Editing a minibinder against a PAS domain-containing protein

The target was a PAS domain-containing protein from Selenomonas sp.

Target sequence: MHQADGRILYANDALVTLFGCKTAEAFRTFSKGKASTLIHPDDKARVKAALAAQSSAKDTTATTRCRIVTQDGTTKHVCIITRQVPDEERGVVSYSVIVEEENMA

Starting binder sequence: MDLEFVKEQYEKAKKSDKLSTEEKREIAKILLKILEGVKNNPGDFSSEEREELKTFLREFFEKSPWALMKIEV

Co-folded model of the target and the binder:
Amino acid sequence: MHQADGRILYANDALVTLFGCKTAEAFRTFSKGKASTLIHPDDKARVKAALAAQSSAKDTTATTRCRIVTQDGTTKHVCIITRQVPDEERGVVSYSVIVEEENMA
Amino acid sequence: MDLEFVKEQYEKAKKSDKLSTEEKREIAKILLKILEGVKNNPGDFSSEEREELKTFLREFFEKSPWALMKIEV
């Protein structure tokens, strides 16, 4: 179990579009409501470990480079910027911003 | 960190197609730190400032050209 497996609580329109989805509903179906679905299979374990390490390091912003896979199977190279933020209902939630990377940077 | 600074970062984010990857990363870090600071350290702001910042950040995240998600940990 549990609901702590990176369940996506909210995704804005820009994120839905980044993954090639036309609607928030299509994105929810594609992602199955879990952030791990978005990560390229070969990068999933490494990204999960990096975020877990961030949880142990107080008050930091994690920057993780990885590949994501869109709805049509396209791979994109991105930088995921993540910070844990206090939440009234859940104590703490994670906010992630995904920035698409250029090959030369 | 005040409301004017937050609005300035939002305006930079709206022009993201003209920003380098490095600039996008730095702005994203700043915006997430602002969000955390508003929620974690409410005593650093007046009641009015906290409410205005919360409203602005909510509108920013909903209308941002940047891909953002909120994840249960």

All structures and outcomes here were computed, not measured, with effects on binding inferred from models of the complex.

Round 1 tried Leu32→Ile in the binder's second helix, where leucine lay against the target's Ile81, Thr82, Arg83 and Val97. The modelled interaction got weaker, so the starting sequence remained the working design. Isoleucine kept these contacts except Thr82. It branches closer to the backbone than leucine, which probably fitted this patch less well.

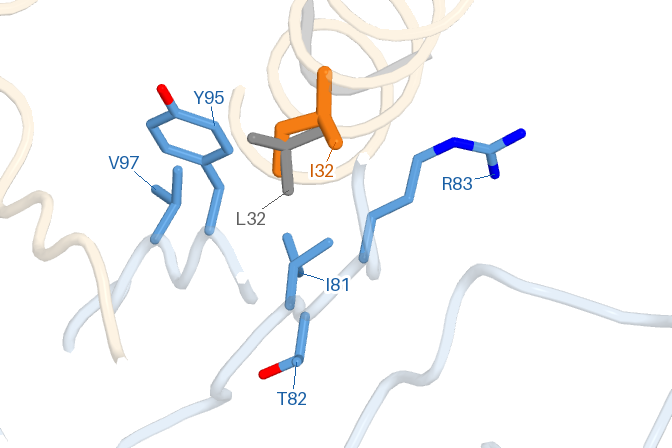
Leu32→Ile near Ile81, Thr82, Arg83 and Val97, with the old side chain gray, the new one orange and target residues blue. Here and below, any dashes link polar atoms that lie close in one sampled model; the text counts only contacts that most of the models share.

Round 2 made Leu68→Asn in the binder's C-terminal strand. The leucine touched the target's Tyr10 and Val97, and its backbone hydrogen-bonded to Asn12. This variant outperformed its parent in silico and became the working design. Asparagine preserved the bonds to Asn12 and the Val97 contact but let go of Tyr10. The contacts do not explain the gain.

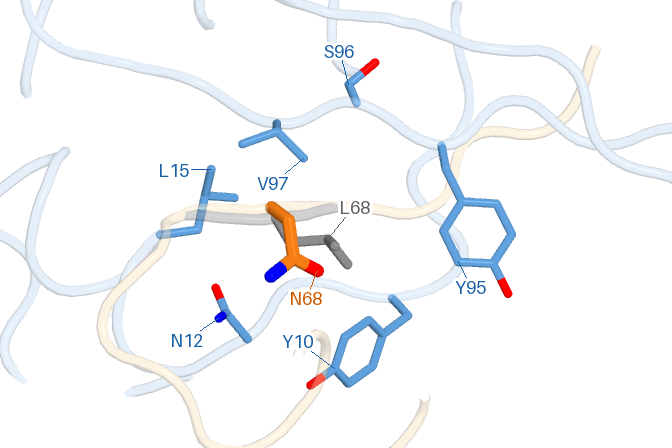
Leu68→Asn with the target's Tyr10, Asn12 and Val97.

Round 3 tested Arg25→Lys in the second helix, where arginine rested on the target's Cys79. Predicted binding was essentially unchanged, and like every edit that brought no gain, this one was dropped. Lysine added contacts with the target's Ile81 and Val99 and a salt bridge to Glu101, but nearby Arg65 carried a like charge that may have offset them.

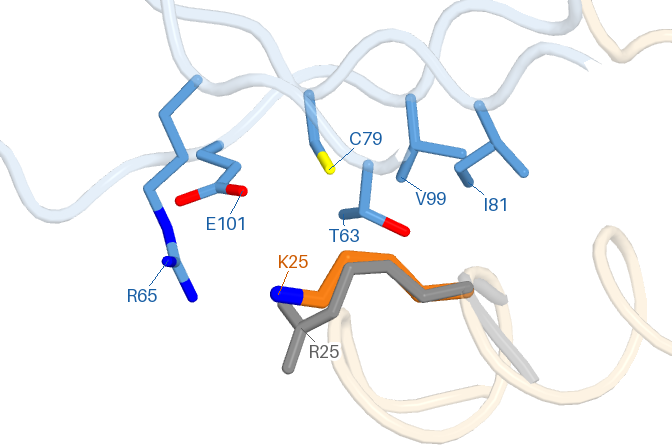
Arg25→Lys amid the target's Arg65, Cys79, Ile81, Val99 and Glu101.

Round 4 introduced Lys70→Pro in the binder's strand. The lysine made backbone hydrogen bonds with the target's Leu9 and Tyr10 and leaned on both, as well as on Val93 and Tyr95. The calculation disfavored the edit. Proline lost the bond to Tyr10 and the Val93 contact. It has no backbone NH to donate, a likely handicap in strand pairing.

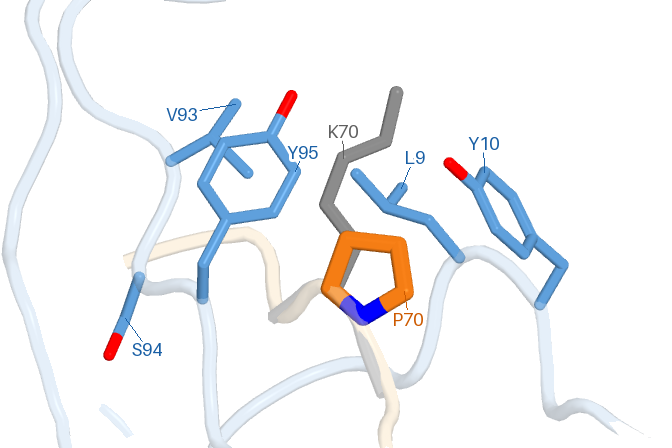
Lys70→Pro beside the target's Leu9, Tyr10, Val93 and Tyr95.

In round 5 the edit was Lys33→Arg, at a binder helix position touching the target's Arg83. The modelled interaction held steady. Arginine made the same contact, as might be expected when one long, positive side chain replaces another.

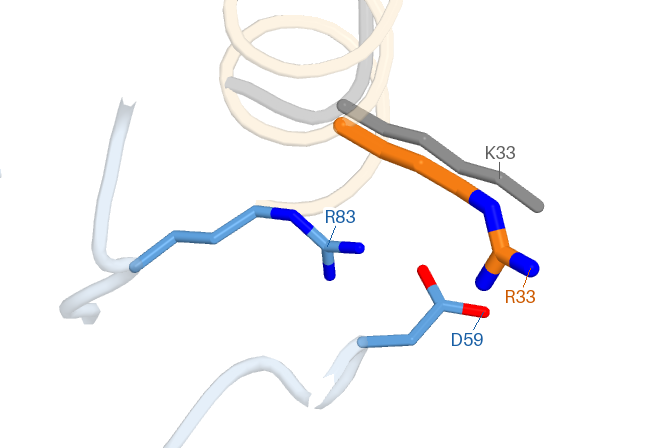
Lys33→Arg with the target's Asp59 and Arg83.

Round 6 tried Pro65→Phe in the loop before the binder's strand, where proline only grazed the target's Ala14. The calculation showed no clear preference. Phenylalanine also just brushed Ala14, so its ring apparently found little surface to cover.

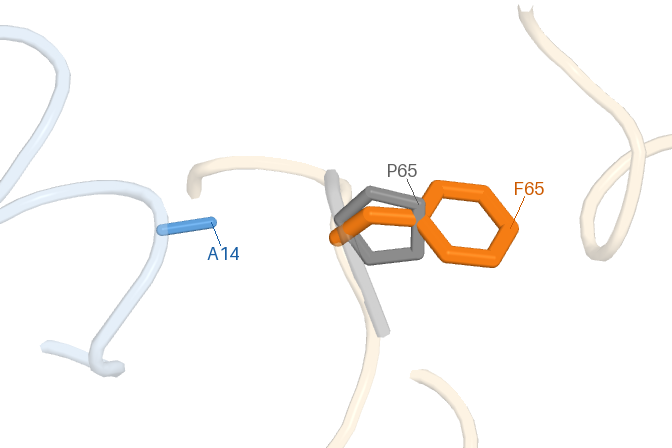
Pro65→Phe near the target's Ala14.

Round 7 made Ala28→Thr in the second helix, where alanine nestled against the target's Ile81 and Val97. Predicted binding was reduced. Threonine touched the same residues, but the binder's Leu32 lost contact with the target's Thr82 and Val97. The extra bulk may have nudged the helix out of its seat.

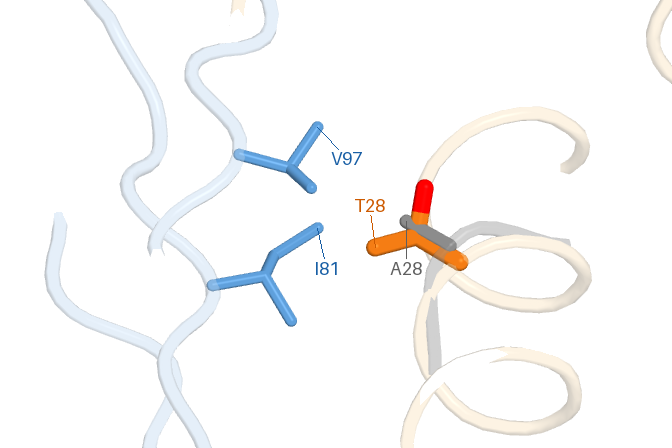
Ala28→Thr against the target's Ile81 and Val97.

Round 8 tried Ala28→Met on that same alanine over the target's Ile81 and Val97. It underperformed in silico. Methionine reached no new partners, while the binder's Leu32, Leu35 and Lys39 lost the target's Thr82, Val85 and Pro86, respectively. Since polar and nonpolar replacements both fared worse, limited room was the likely cause.

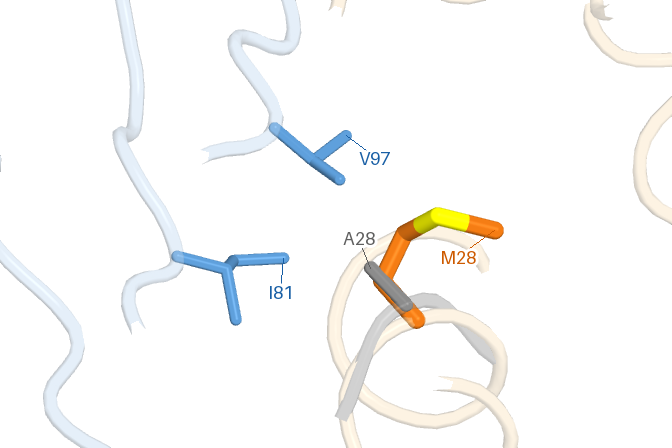
Ala28→Met against the target's Ile81 and Val97.

Round 9 tested Leu32→Thr. In the working design this binder leucine spanned the target's Ile81, Thr82, Arg83, Tyr95 and Val97. The modelled interaction became much weaker. Threonine retained only Arg83. Together with the isoleucine result, this suggested that the site needed leucine's reach and nonpolar surface, which a short, polar side chain could not supply.

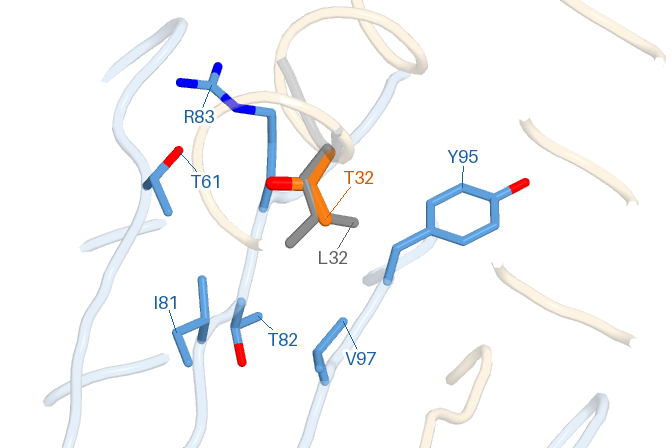
Leu32→Thr with the target's Ile81, Thr82, Arg83, Tyr95 and Val97.

Round 10 introduced Leu35→Asp one turn along the helix, where leucine covered the target's Val85 and Tyr95. Predicted binding was sharply reduced. Aspartate left both and formed a salt bridge with the target's Arg83, while the binder's Ala28 lost the target's Ile81. The charge pair apparently could not repay the loss of hydrophobic packing.

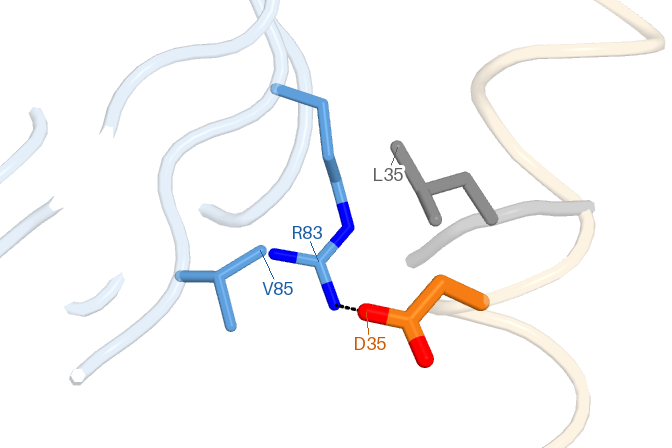
Leu35→Asp near the target's Arg83 and Val85, with the old binder overlaid on the new pose.

In round 11 the edit was Lys39→Ile, farther along the same helix, where lysine touched the target's Val85 and Pro86. The variant performed about as well as the working design in silico. Isoleucine kept Val85 and exchanged Pro86 for Tyr95, while the binder's Leu35 lost Val85. Gains and losses may have cancelled.

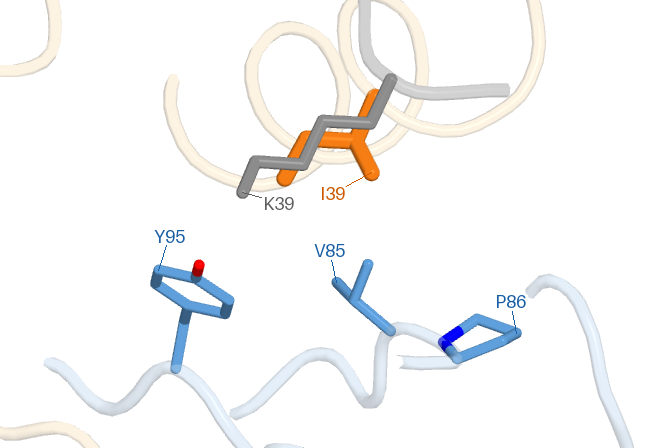
Lys39→Ile beside the target's Val85, Pro86 and Tyr95.

Round 12 made Met69→Asp in the binder's strand. Methionine reached among the target's Ile8, Ala11, Leu15, Leu38 and Ser96, pairing its backbone with Ser96. Predicted binding scarcely moved. Aspartate kept that pairing but packed against just Ala11 and Leu15. A charge among nonpolar residues is usually costly, and the contacts do not explain its tolerance here.

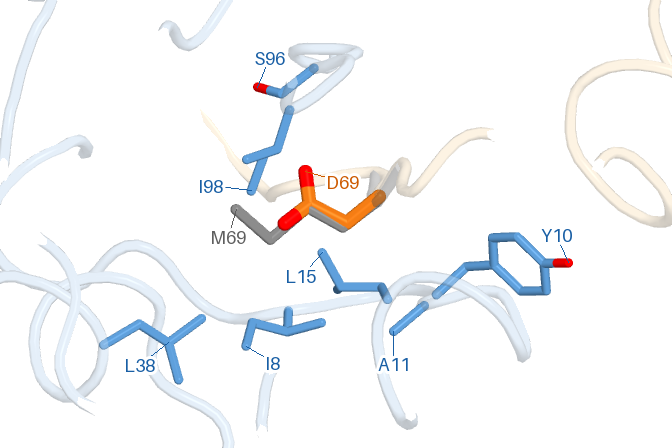
Met69→Asp among the target's Ile8, Ala11, Leu15, Leu38 and Ser96.

Round 13 tried Phe61→Arg in the binder's third helix. Phenylalanine rested on the target's Tyr95 and had a hydrogen bond involving backbone with Tyr10. The calculation rated the two designs about equally. Arginine preserved both interactions, adding a similar bond with Asn12 and packing against Tyr10. Its long side chain could plausibly stand in for the ring.

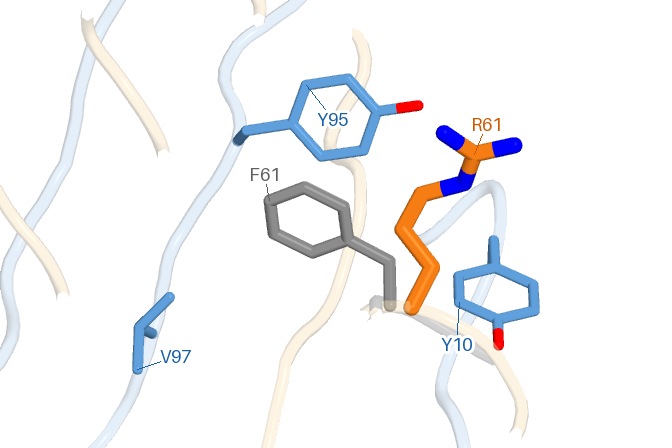
Phe61→Arg with the target's Tyr10, Tyr95 and Val97.

Round 14 tested Trp66→Phe in the binder's loop, where tryptophan touched the target's Val97 and hydrogen-bonded through backbone with Asn12. The modelled interaction stayed much the same. Phenylalanine reproduced both contacts, so the smaller ring seemed sufficient.

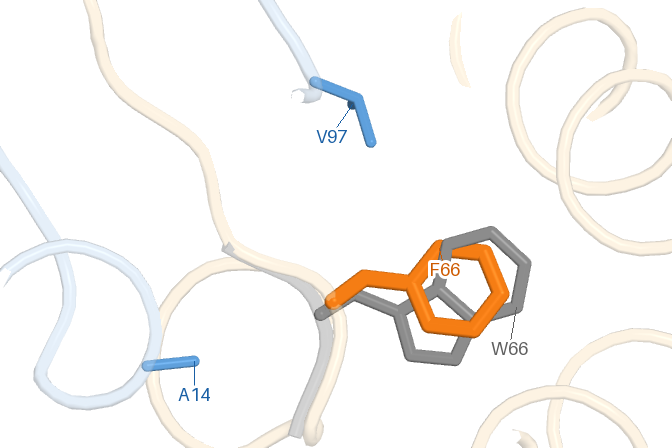
Trp66→Phe near the target's Ala14 and Val97.

Round 15 introduced Ala67→Met in that loop. Alanine faced the target's Ala14, Leu15 and Leu18 and paired its backbone with Ile98. No clear change in predicted binding followed. Methionine kept all this and also packed against Ile98, though the binder's Lys70 lost packing with the target's Leu9 and Val93. The site apparently had room for bulk without rewarding it.

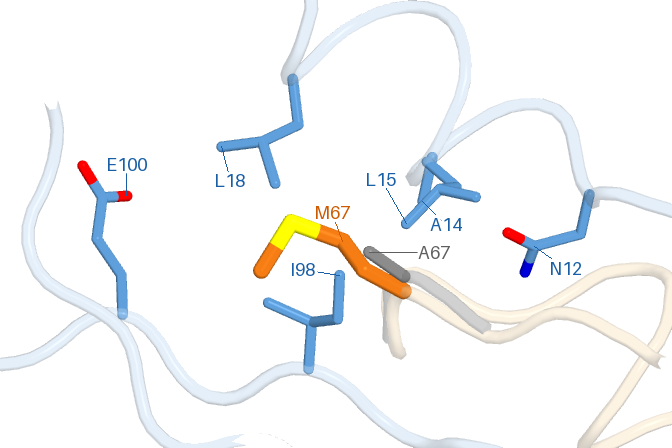
Ala67→Met with the target's Ala14, Leu15, Leu18 and Ile98.

Round 16 tried Ala67→Val on the same binder alanine, next to the target's Ala14, Leu15, Leu18 and Ile98. The calculation neither favored nor disfavored it. Valine made the same contacts as methionine. Backbone pairing with Ile98, shared by all three variants, probably mattered more than side-chain size.

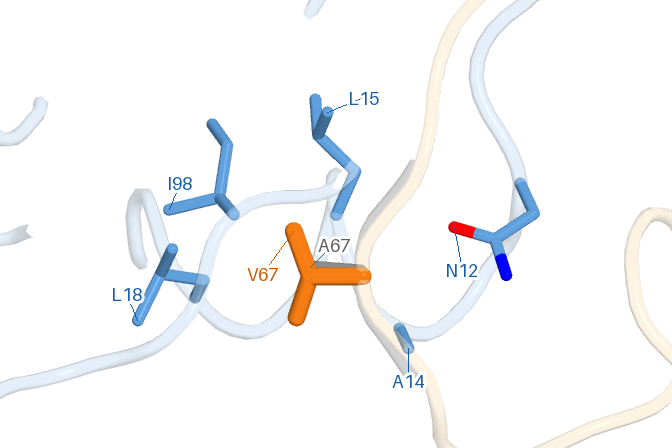
Ala67→Val with the target's Ala14, Leu15, Leu18 and Ile98.

Round 17 made Lys70→Val, replacing the strand lysine that paired with the target's Leu9 and Tyr10 and also touched Val93 and Tyr95. The modelled interaction got stronger, and this became the working design. The strand had slid by one residue. Val70 took over Met69's former site, packing on the target's Ile8 and Leu15 and pairing with Ser96, while the binder's Ile71 inherited Leu9, Tyr10 and Tyr95. The binder's Asn68 moved to the target's Ile98, and its Lys39 gained a salt bridge with the target's Asp87.

Valine suits strands and, unlike proline, keeps its backbone NH. It probably encouraged this new register, so the gain may have come from the whole rearrangement.

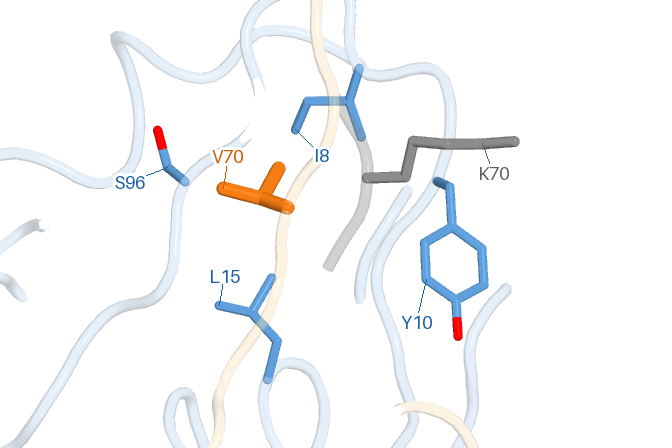
Lys70→Val with the target's Ile8, Tyr10, Leu15 and Ser96, the old binder overlaid on the new pose.

Round 18 tested Asn68→Phe. The binder's asparagine now lay against the target's Ala14, Leu15, Leu18 and Ile98, hydrogen-bonding to the Ile98 backbone through both its main chain and its side chain. The edit was disfavored by the calculation and discarded. Phenylalanine sat on the target's Tyr10 and Tyr95 and paired with Asn12, while the binder's Ala67 returned to the target's Ile98. This stretch had slipped back to its earlier register, perhaps because phenylalanine lacked asparagine's hydrogen-bonding amide.

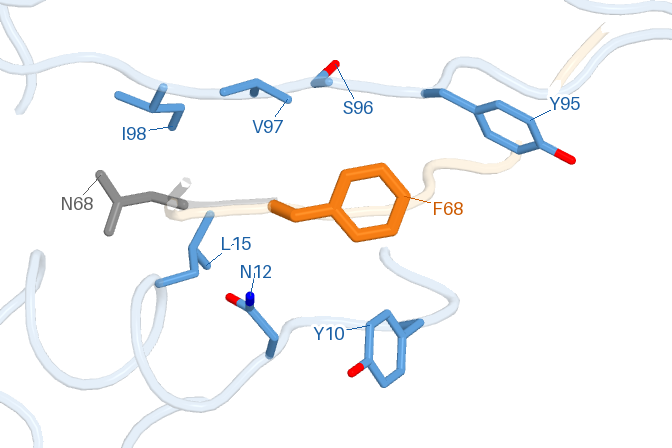
Asn68→Phe with the target's Tyr10, Asn12, Leu15, Tyr95 and Ile98.

The best design overall carried Leu68→Asn and Lys70→Val. It far outperformed the starting design in silico, and its interface was predicted with confidence.

Final binder sequence: MDLEFVKEQYEKAKKSDKLSTEEKREIAKILLKILEGVKNNPGDFSSEEREELKTFLREFFEKSPWANMVIEV

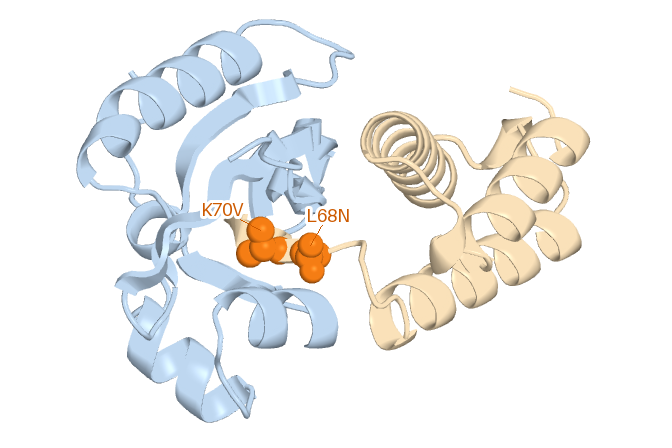
The final complex, with the target pale blue, the binder pale orange and the side chains changed from the start as orange spheres.

The predictions favored a binder that gripped this target with a helix and a strand. On the helix they favored a small alanine at position 28 over the target's Ile81 and Val97, leucine at 32 spanning its Ile81, Arg83, Tyr95 and Val97, and a nonpolar leucine at 35 against its Tyr95. The binder's Glu36 and Lys39 formed salt bridges with the target's Arg83 and Asp87, although that lysine was replaceable earlier on.

On the strand, the predictions favored backbone pairing with the target's segments from Arg7 to Asn12 and from Ser94 to Ile98, with asparagine at binder position 68 bonding to Ile98 and valine at 70 facing Ile8 and Leu15. Binder positions 25, 33, 39, 61, 65, 66, 67 and 69 tolerated the replacements tried, though only before the strand shifted. The calculation argued against extra bulk at 28, isoleucine or threonine at 32, aspartate at 35, leucine or phenylalanine at 68, and proline at 70.